Changing a minibinder against peptide deformylase

The target is peptide deformylase from Wigglesworthia glossinidia brevipalpis.

Target sequence: MSVLSILNYPNKKLRKIASNISLIDSEIKSLIKNMLETMYFNEGIGLAATQVDVHKRIIVIDISKNKNKPLILINPVFINKCGAQTFEEGCLSIPKKTAFVNRSKKVKIKAINCLGEEFLLKSKGLLATCIQHEMDHLIGKLFIDYIKPLKN

Starting binder sequence: MKIKKNVKLNDYISVYIVEKLENGEYLQFLKFKTEKNAEEFLKYLKKKYSDVKYGLEGTTDGAIVSIKSKISHEDIRKLLDELFNQ

Structure prediction before any mutation:
């Protein structure tokens, strides 16, 4: 429906901890749609609800070339992480900075889709990096924290 | 997240952050796993480039080098490779 405003560093709202969703209602589905539009408008491949001032555990991702394979993660949790890799990362909430962060090469997560169905996802490469990046947002963590964490 | 490509980062650095400033300079932060390696890098950087503004800060798990200059992150990565990587 509409492009949402993205919170920019150093806005303190980026540090809030996101809560699990107990009900996937029409408001949540509308939010997910708007998050996808916001992500695509800003030429991003991932966006967390924290970045649009909604403190619920929702992530949208689309790493496809044609921007037509959205991945929705509700209440995501890590099951397993292994290996190491580095990508040059940008963040829609930190438009002036680029980071090269050592992250896990492979991640396995559990999440819920828009239909309320629980699923497991194994990922590697770009997708694994994107999941880790977006999941950091849900706990108020930004990639700049890996240099010099200011709190916890 | 915005898309960027897979890169090789020197094994002695855990995090590297780059900000491009309006005046064409870069503000760059490199977290080295040891203070010794950070000091070696700064010595090499000063040998290769004059008039570079830098800082060094020890941390509990390494050291942070900060650099404000027109040197690109590509050129800094070349220096890292020259010094630490064969």
């Amino acid at each position: 429906m509409s492009v949402l405003s993205i919170l920019n560093y150093p806005n303190k709202k980026l540090r809030k901890i996101a809560s699990n969703i107990s009900l996937i209602d029409s408001e949540i589905k509308s939010l997910i749609k708007n998050m996808l539009e916001t992500m695509y408008f800003n030429e991003g491949i991932g966006l967390a609800a924290t970045q649009v001032d909604v403190h619920k555990r929702i992530i949208v991702i689309d790493i496809s070339k044609n921007k037509n394979k959205p991945l929705i993660l509700i209440n995501p949790v890590f099951i397993n992480k292994c290996g190491a890799q580095t990508f040059e990362e940008g963040c829609l909430s930190i438009p002036k900075k680029t980071a090269f962060v050592n992250r896990s090469k492979k991640v396995k997560i559990k999440a819920i889709n828009c239909l309320g169905e629980e699923f497991l996802l194994k990922s590697k490469g770009l997708l694994a990096t994107c999941i880790q990046h977006e999941m950091d947002h849900l706990i108020g963590k930004l990639f700049i924290d890996y240099i010099k964490p200011l709190k916890n | 997240m915005k898309i960027k490509k897979n890169v090789k980062l020197n094994d002695y650095i855990s995090v590297y952050i780059v900000e491009k400033l309006e005046n064409g300079e870069y503000l760059q932060f490199l977290k080295f796993k040891t203070e010794k390696n950070a000091e070696e890098f700064l010595k090499y950087l000063k040998k290769k480039y004059s008039d570079v503004k830098y800082g060094l800060e020890g941390t509990t798990d390494g050291a942070i080098v900060s650099i404000k200059s027109k040197i690109s992150h590509e050129d800094i990565r070349k220096l890292l490779d020259e010094l630490f990587n064969q």

All structures and binding outcomes here are computed predictions, and none comes from an experiment.

What happens with I3V, which removes one carbon from a side chain in the binder's first strand?

Result: The modelled interaction gets stronger, and this design becomes the running best. Valine rests against target I45, as isoleucine did. Elsewhere, binder K31 gains a hydrogen bond to the backbone of target I147, while binder I17 loses touch with target F143. The smaller side chain may let the binder settle differently.

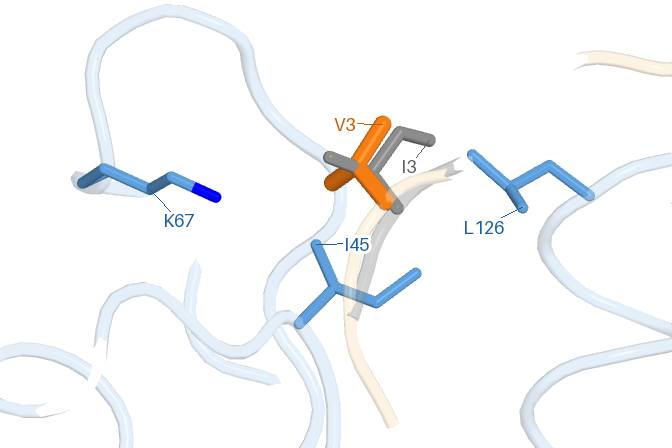
I3V with target I45, K67 and L126, showing the old side chain in gray, the new one in orange and target residues in blue. In every panel, a dashed line is a polar contact in that particular model; the discussion ignores those that don't recur across predictions.

How does V18S, a small polar substitution in the second strand, fare?

Result: It is predicted to weaken binding greatly. Valine formed a backbone hydrogen bond with target T98, and with serine the binder cannot be placed reliably. Serine has the same backbone groups, so the loss may reflect valine's hydrophobic bulk and its preference for strands.

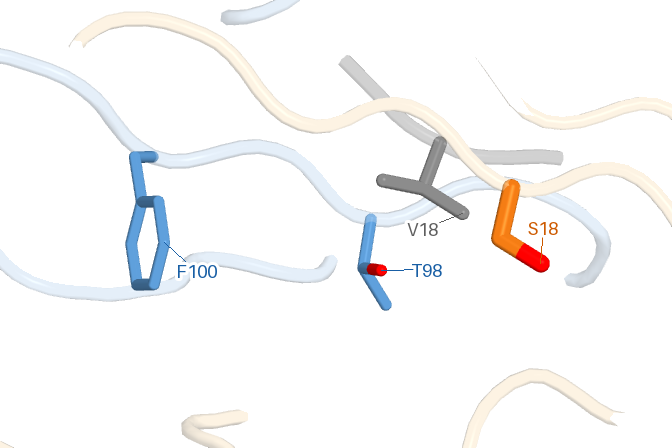
V18S with target T98 and F100.

What about I17F, which puts an aromatic ring one position earlier?

Result: This change is predicted to destabilize the complex severely. Isoleucine lies among target K97, A99, I144 and I147, whereas the phenylalanine design has no dependable bound structure. A rigid ring may be too large for this mostly nonpolar site.

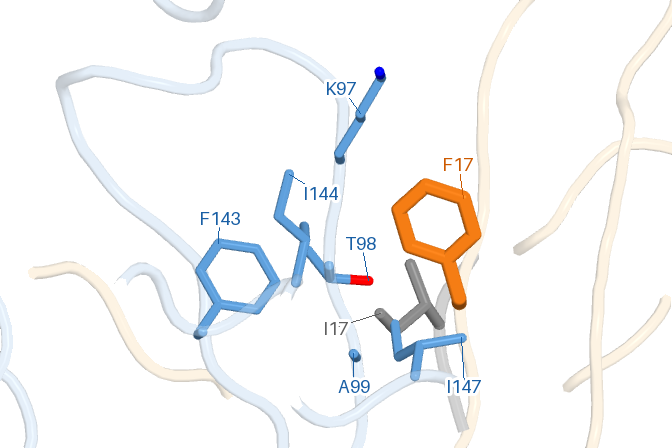
I17F among target K97, T98, A99, F143, I144 and I147.

Back in the first strand, what does K5W do?

Result: The design underperforms in silico by a wide margin. Lysine pairs through its backbone with target E88, but with tryptophan the binding arrangement becomes uncertain. That backbone contact alone does not explain why the side chain matters so much.

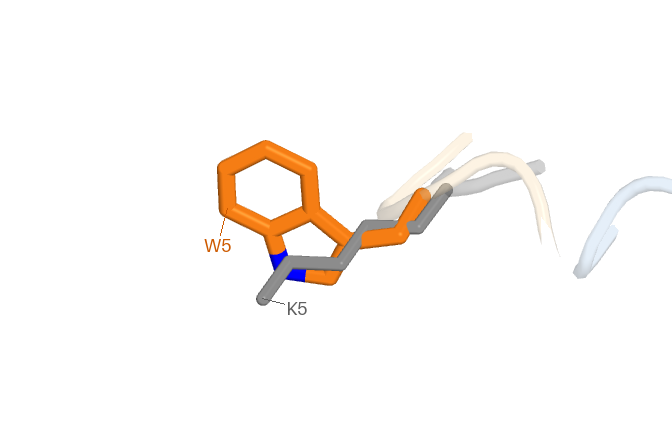
K5W, with no target residue close enough to be drawn.

Suppose the amide side chain in the following loop grows by one carbon, through N6Q?

Result: The change is predicted to boost binding and joins the running best. Both amides lie against target F87, and binder V3 now reaches that ring too. Glutamine's extra length may allow a better fit around the aromatic surface.

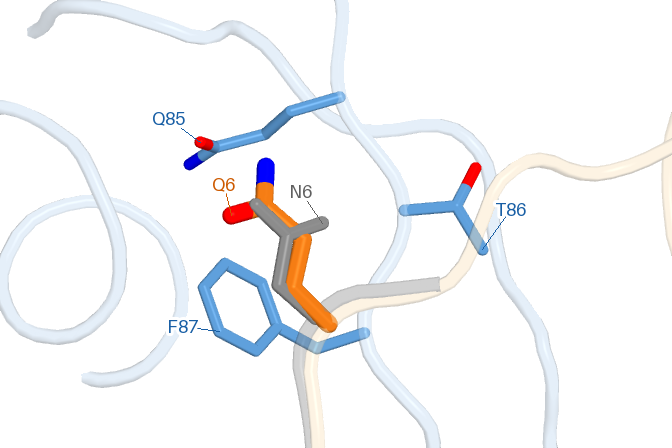
N6Q beside target Q85, T86 and F87.

What follows when Y16V trades a ring for a short, branched side chain in the second strand?

Result: The design outperforms the running best in silico and replaces it. Valine keeps both the backbone hydrogen bond and the packing that tyrosine had with target F100, while binder I17 gains contact with target F143 and I144. Valine's strand preference may help seat its neighbor.

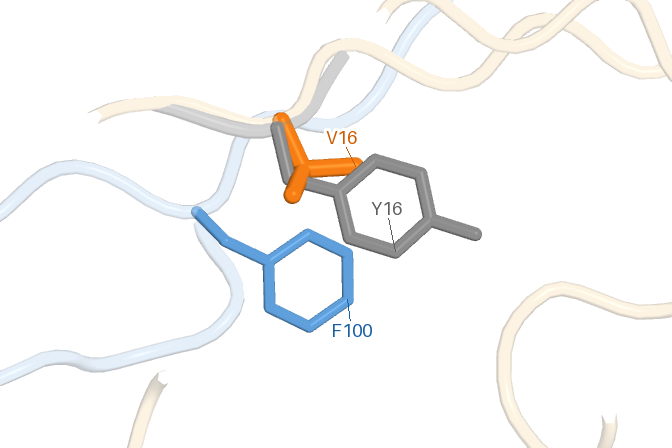
Y16V with target F100.

And if S14G removes a side chain earlier in that strand?

Result: The modelled interaction gets much weaker. Serine and glycine both only graze target F100 and N102. Binder V15 picks up target V101, and binder I17 loses target I144. Since the direct contacts hardly differ, a plausible cause is that flexible glycine loosens the strand.

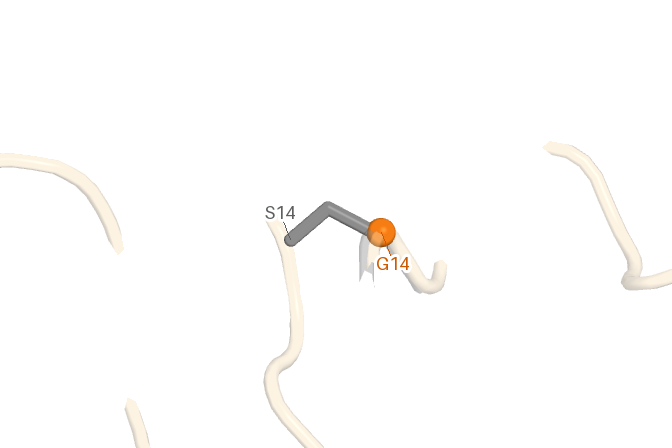
S14G, with no target residue near enough to appear.

What comes of E22P/K46L/G58P, which places prolines in a loop and the fourth strand, and leucine in the first helix?

Result: Together they are predicted to diminish binding. None of these positions holds a steady contact with the target, before or after. Proline can disrupt a strand because it lacks a backbone hydrogen bond donor, but the three effects cannot be separated.

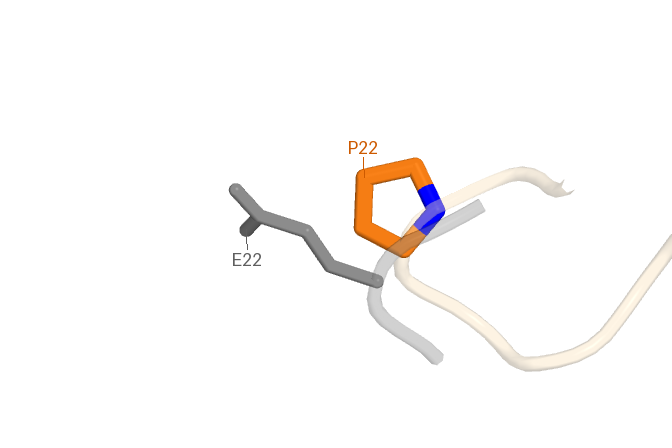
E22P, with no target residue within drawing range.

Does F29S, replacing a ring with a hydroxyl in the third strand, alter the prediction?

Result: Predicted binding stays about the same, and the running best is unchanged. Phenylalanine leans on target I147, which serine scarcely reaches. This particular hydrophobic contact appears dispensable.

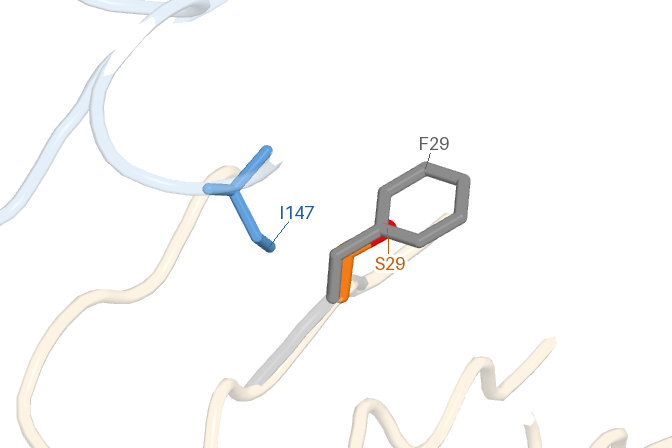
F29S next to target I147.

What does a positive charge in a binder loop, through T60K, bring?

Result: The design performs about equally in silico and is not kept. Threonine brushes target P149, while lysine finds no lasting partner. Binder I17 also loses target I144, at no evident cost.

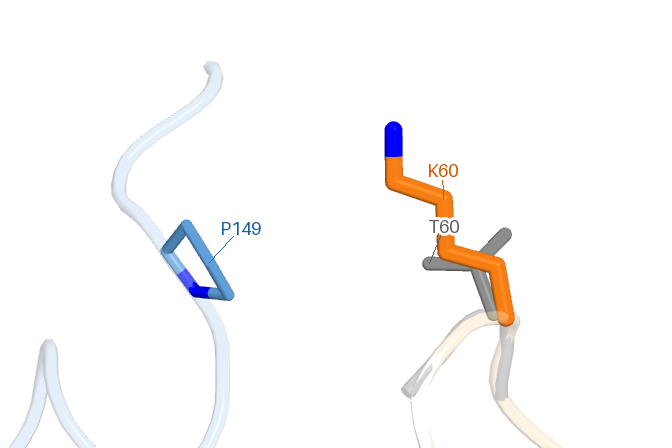
T60K near target P149.

How about reversing a charge in the first helix with K47E?

Result: The modelled interaction is essentially unchanged, so lysine stays. Neither residue engages the target steadily, which fits the indifference to charge here.

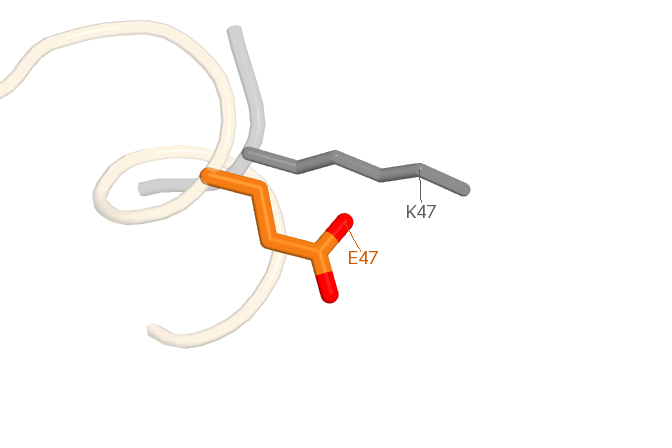
K47E, with no target residue close enough to show.

What happens when I64T makes a fifth-strand side chain smaller and more polar?

Result: It is predicted to diminish binding sharply. Isoleucine meets target I147, and threonine does not maintain that contact. Binder F29 touches the same target residue yet could be replaced, so position 64 seems to provide the more important hydrophobic support.

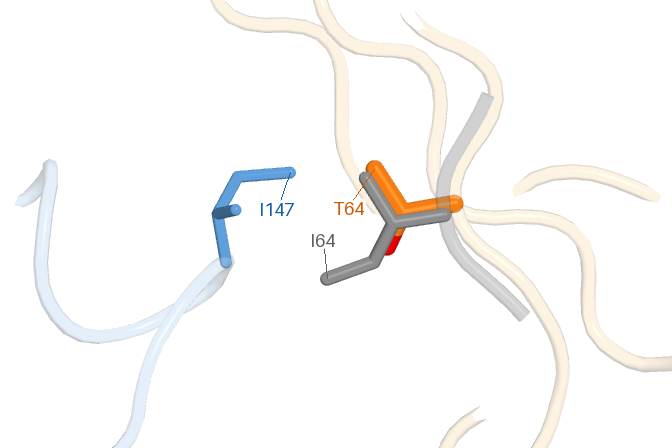
I64T with target I147.

With valine now at binder position 16, what does returning to asparagine through Q6N do?

Result: The reversal is predicted to destabilize the complex greatly. Asparagine still touches target F87, and binder I17 loses target I144. That same loss was harmless with T60K, so the contacts do not explain the size of the drop. Both comparisons at position 6 nevertheless favor glutamine.

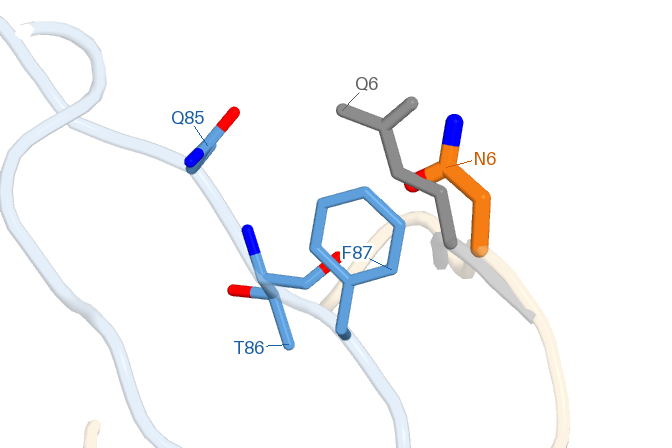
Q6N beside target Q85, T86 and F87.

What is the joint effect of M1A/L9P/K20R, at the binder's amino terminus, in a loop and in the second strand?

Result: Predicted binding is roughly level, and none of the three is carried forward. Alanine retains methionine's backbone hydrogen bonds to target I45, G46 and E134 and its contact with H133, but gives up packing against I45, E89, T129 and C130. Proline only skims target T86, where leucine rested, and arginine stays as marginal to target K96 as lysine was. The terminal backbone may matter more than its side chain, although the changes could offset one another.

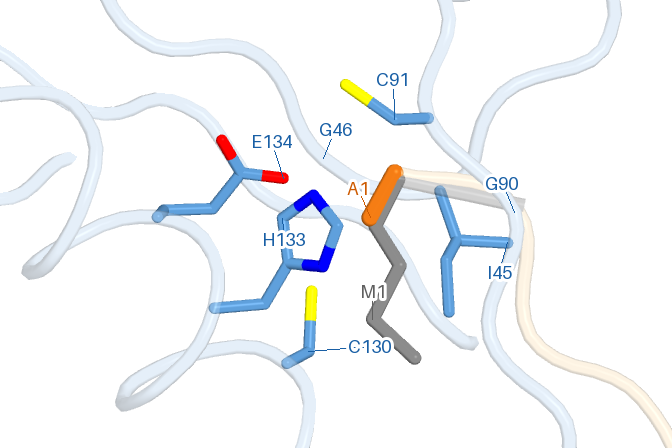
M1A among target I45, G46, G90, C91, C130, H133 and E134.

What if two loop changes accompany the serine tried earlier, in V7G/F29S/I71L?

Result: The combination is predicted to stabilize the complex, and all three enter the running best. Glycine keeps the backbone hydrogen bond to target T86 but sheds valine's packing against T86 and F100. Serine again has little contact with target I147, and binder position 71 has no steady partner either way. Binder I17 loses packing with target F143 and I144, as does binder K31 with target I147. These losses do not explain the gain. F29S alone was neutral, which points toward the other changes or the combination, without singling one out.

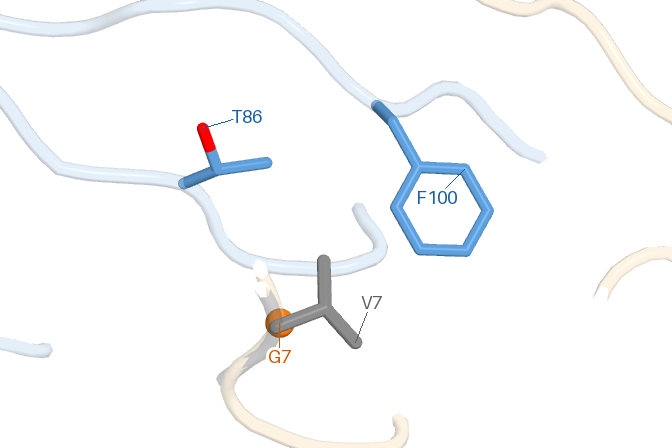
V7G with target T86 and F100.

How does the first strand respond to K4N, which swaps a positive charge for an amide?

Result: The design roughly ties in silico, so the running best keeps lysine. Both residues pair with the backbone of target E88 and lie against it. Asparagine adds a hydrogen bond to that residue, and binder K31 regains packing with target I147, yet neither addition yields a clear predicted benefit.

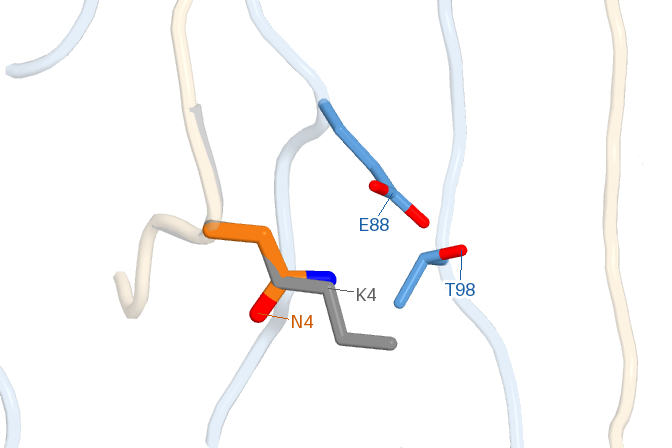
K4N with target E88 and T98.

What does V18E do by introducing a negative charge into the second strand?

Result: The modelled interaction gets far weaker. The backbone bond to target T98 survives, but binder V16 loses packing with target F100, and binder K31 loses its hydrogen bond to target I147. New contacts form from binder S14, V15 and I17 to target N102, V101 and I144, respectively. Taken with V18S, this suggests that a nonpolar, strand-favoring residue at position 18 helps align the strand.

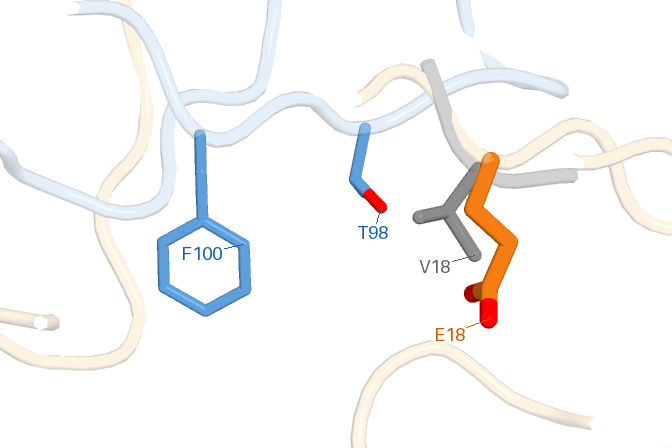
V18E with target T98 and F100.

How does tyrosine fare in the present background, restored by V16Y?

Result: It underperforms the running best in silico. Backbone pairing and packing with target F100 persist, binder I17 regains target I144, and binder E22 forms a salt bridge with target K96. The added contacts do not account for the decline, but the outcome agrees with the earlier preference for valine.

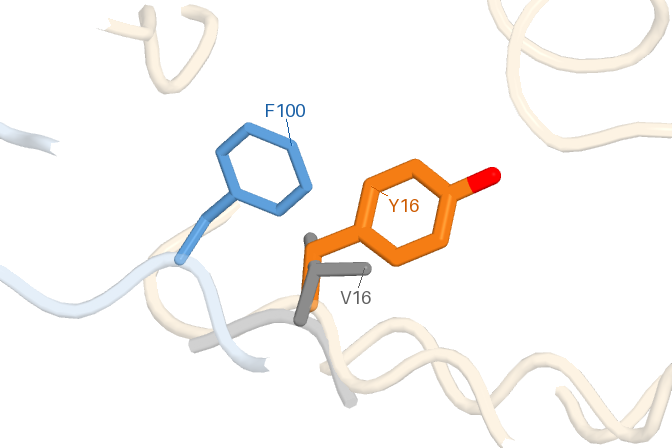
V16Y against target F100.

What happens with L9F/V16R/E19D, which puts a ring in a loop and both a positive charge and a shorter acid in the second strand?

Result: The set is predicted to weaken binding substantially. Binder position 9 moves from target T86 and F100 to A84 and N102. Arginine retains valine's contacts with target F100, while aspartate forms a salt bridge with target K97 but loses glutamate's contact with K96. Binder residues 13 to 15 gain contacts around target V101 and N102. Meanwhile, binder K31 loses its hydrogen bond to target I147, and target K148 loses its salt bridge with binder E57 and its packing with binder I64. The binder seems to shift toward one patch at the expense of another, though no single change can be blamed.

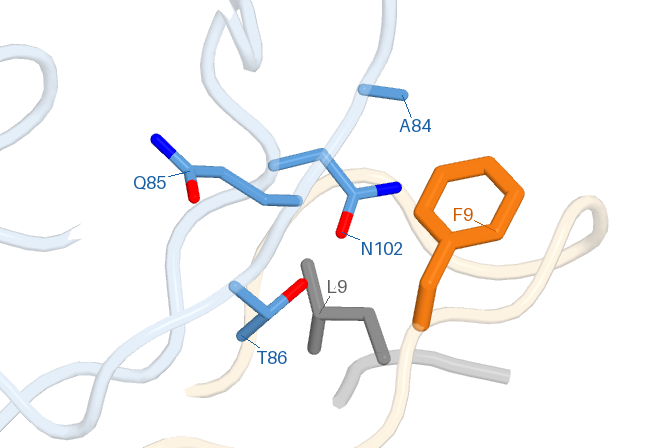
L9F with target A84, Q85, T86 and N102, the old binder laid onto the new pose.

The overall best design carries I3V/N6Q/V7G/Y16V/F29S/I71L and far outperforms the starting binder in silico.

Final binder sequence: MKVKKQGKLNDYISVVIVEKLENGEYLQSLKFKTEKNAEEFLKYLKKKYSDVKYGLEGTTDGAIVSIKSKLSHEDIRKLLDELFNQ

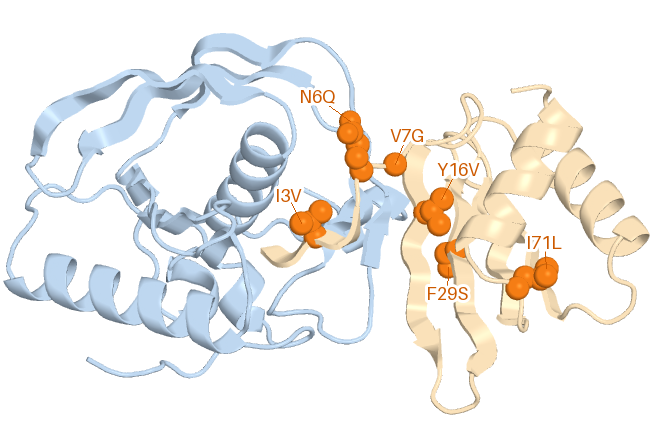
The whole final complex, with the target pale blue, the binder pale orange and side chains that differ from the start as orange spheres.

What, then, does this target want from a binder? The predictions favor two strands held by backbone hydrogen bonds. The binder's first strand and adjoining loop pair with target I45, G46, G90, E88 and T86, and its first residue also bonds to target E134. In the second strand, binder positions 16 and 18 pair with target F100 and T98.

Along these strands, the predictions favor compact, branched hydrophobic side chains: valine at 3 against target I45, F87 and L126, valine at 16 against target F100, isoleucine at 17 among target K97, A99 and I147, and valine at 18. They also favor glutamine at 6 beside target F87, and isoleucine at 64 against target I147 and K148, where binder K31 and E57 add polar contacts. Binder positions 4, 29, 47 and 60 tolerate the substitutions tried.

The predictions argue against phenylalanine at binder position 17, tryptophan at 5, glycine at 14, asparagine at 6, tyrosine at 16, and polar replacements at 18 or 64. Extra contacts alone are a poor guide, since several designs gain them and still underperform in silico. The more consistent preference is for side chains that fit their sites and suit the paired strands.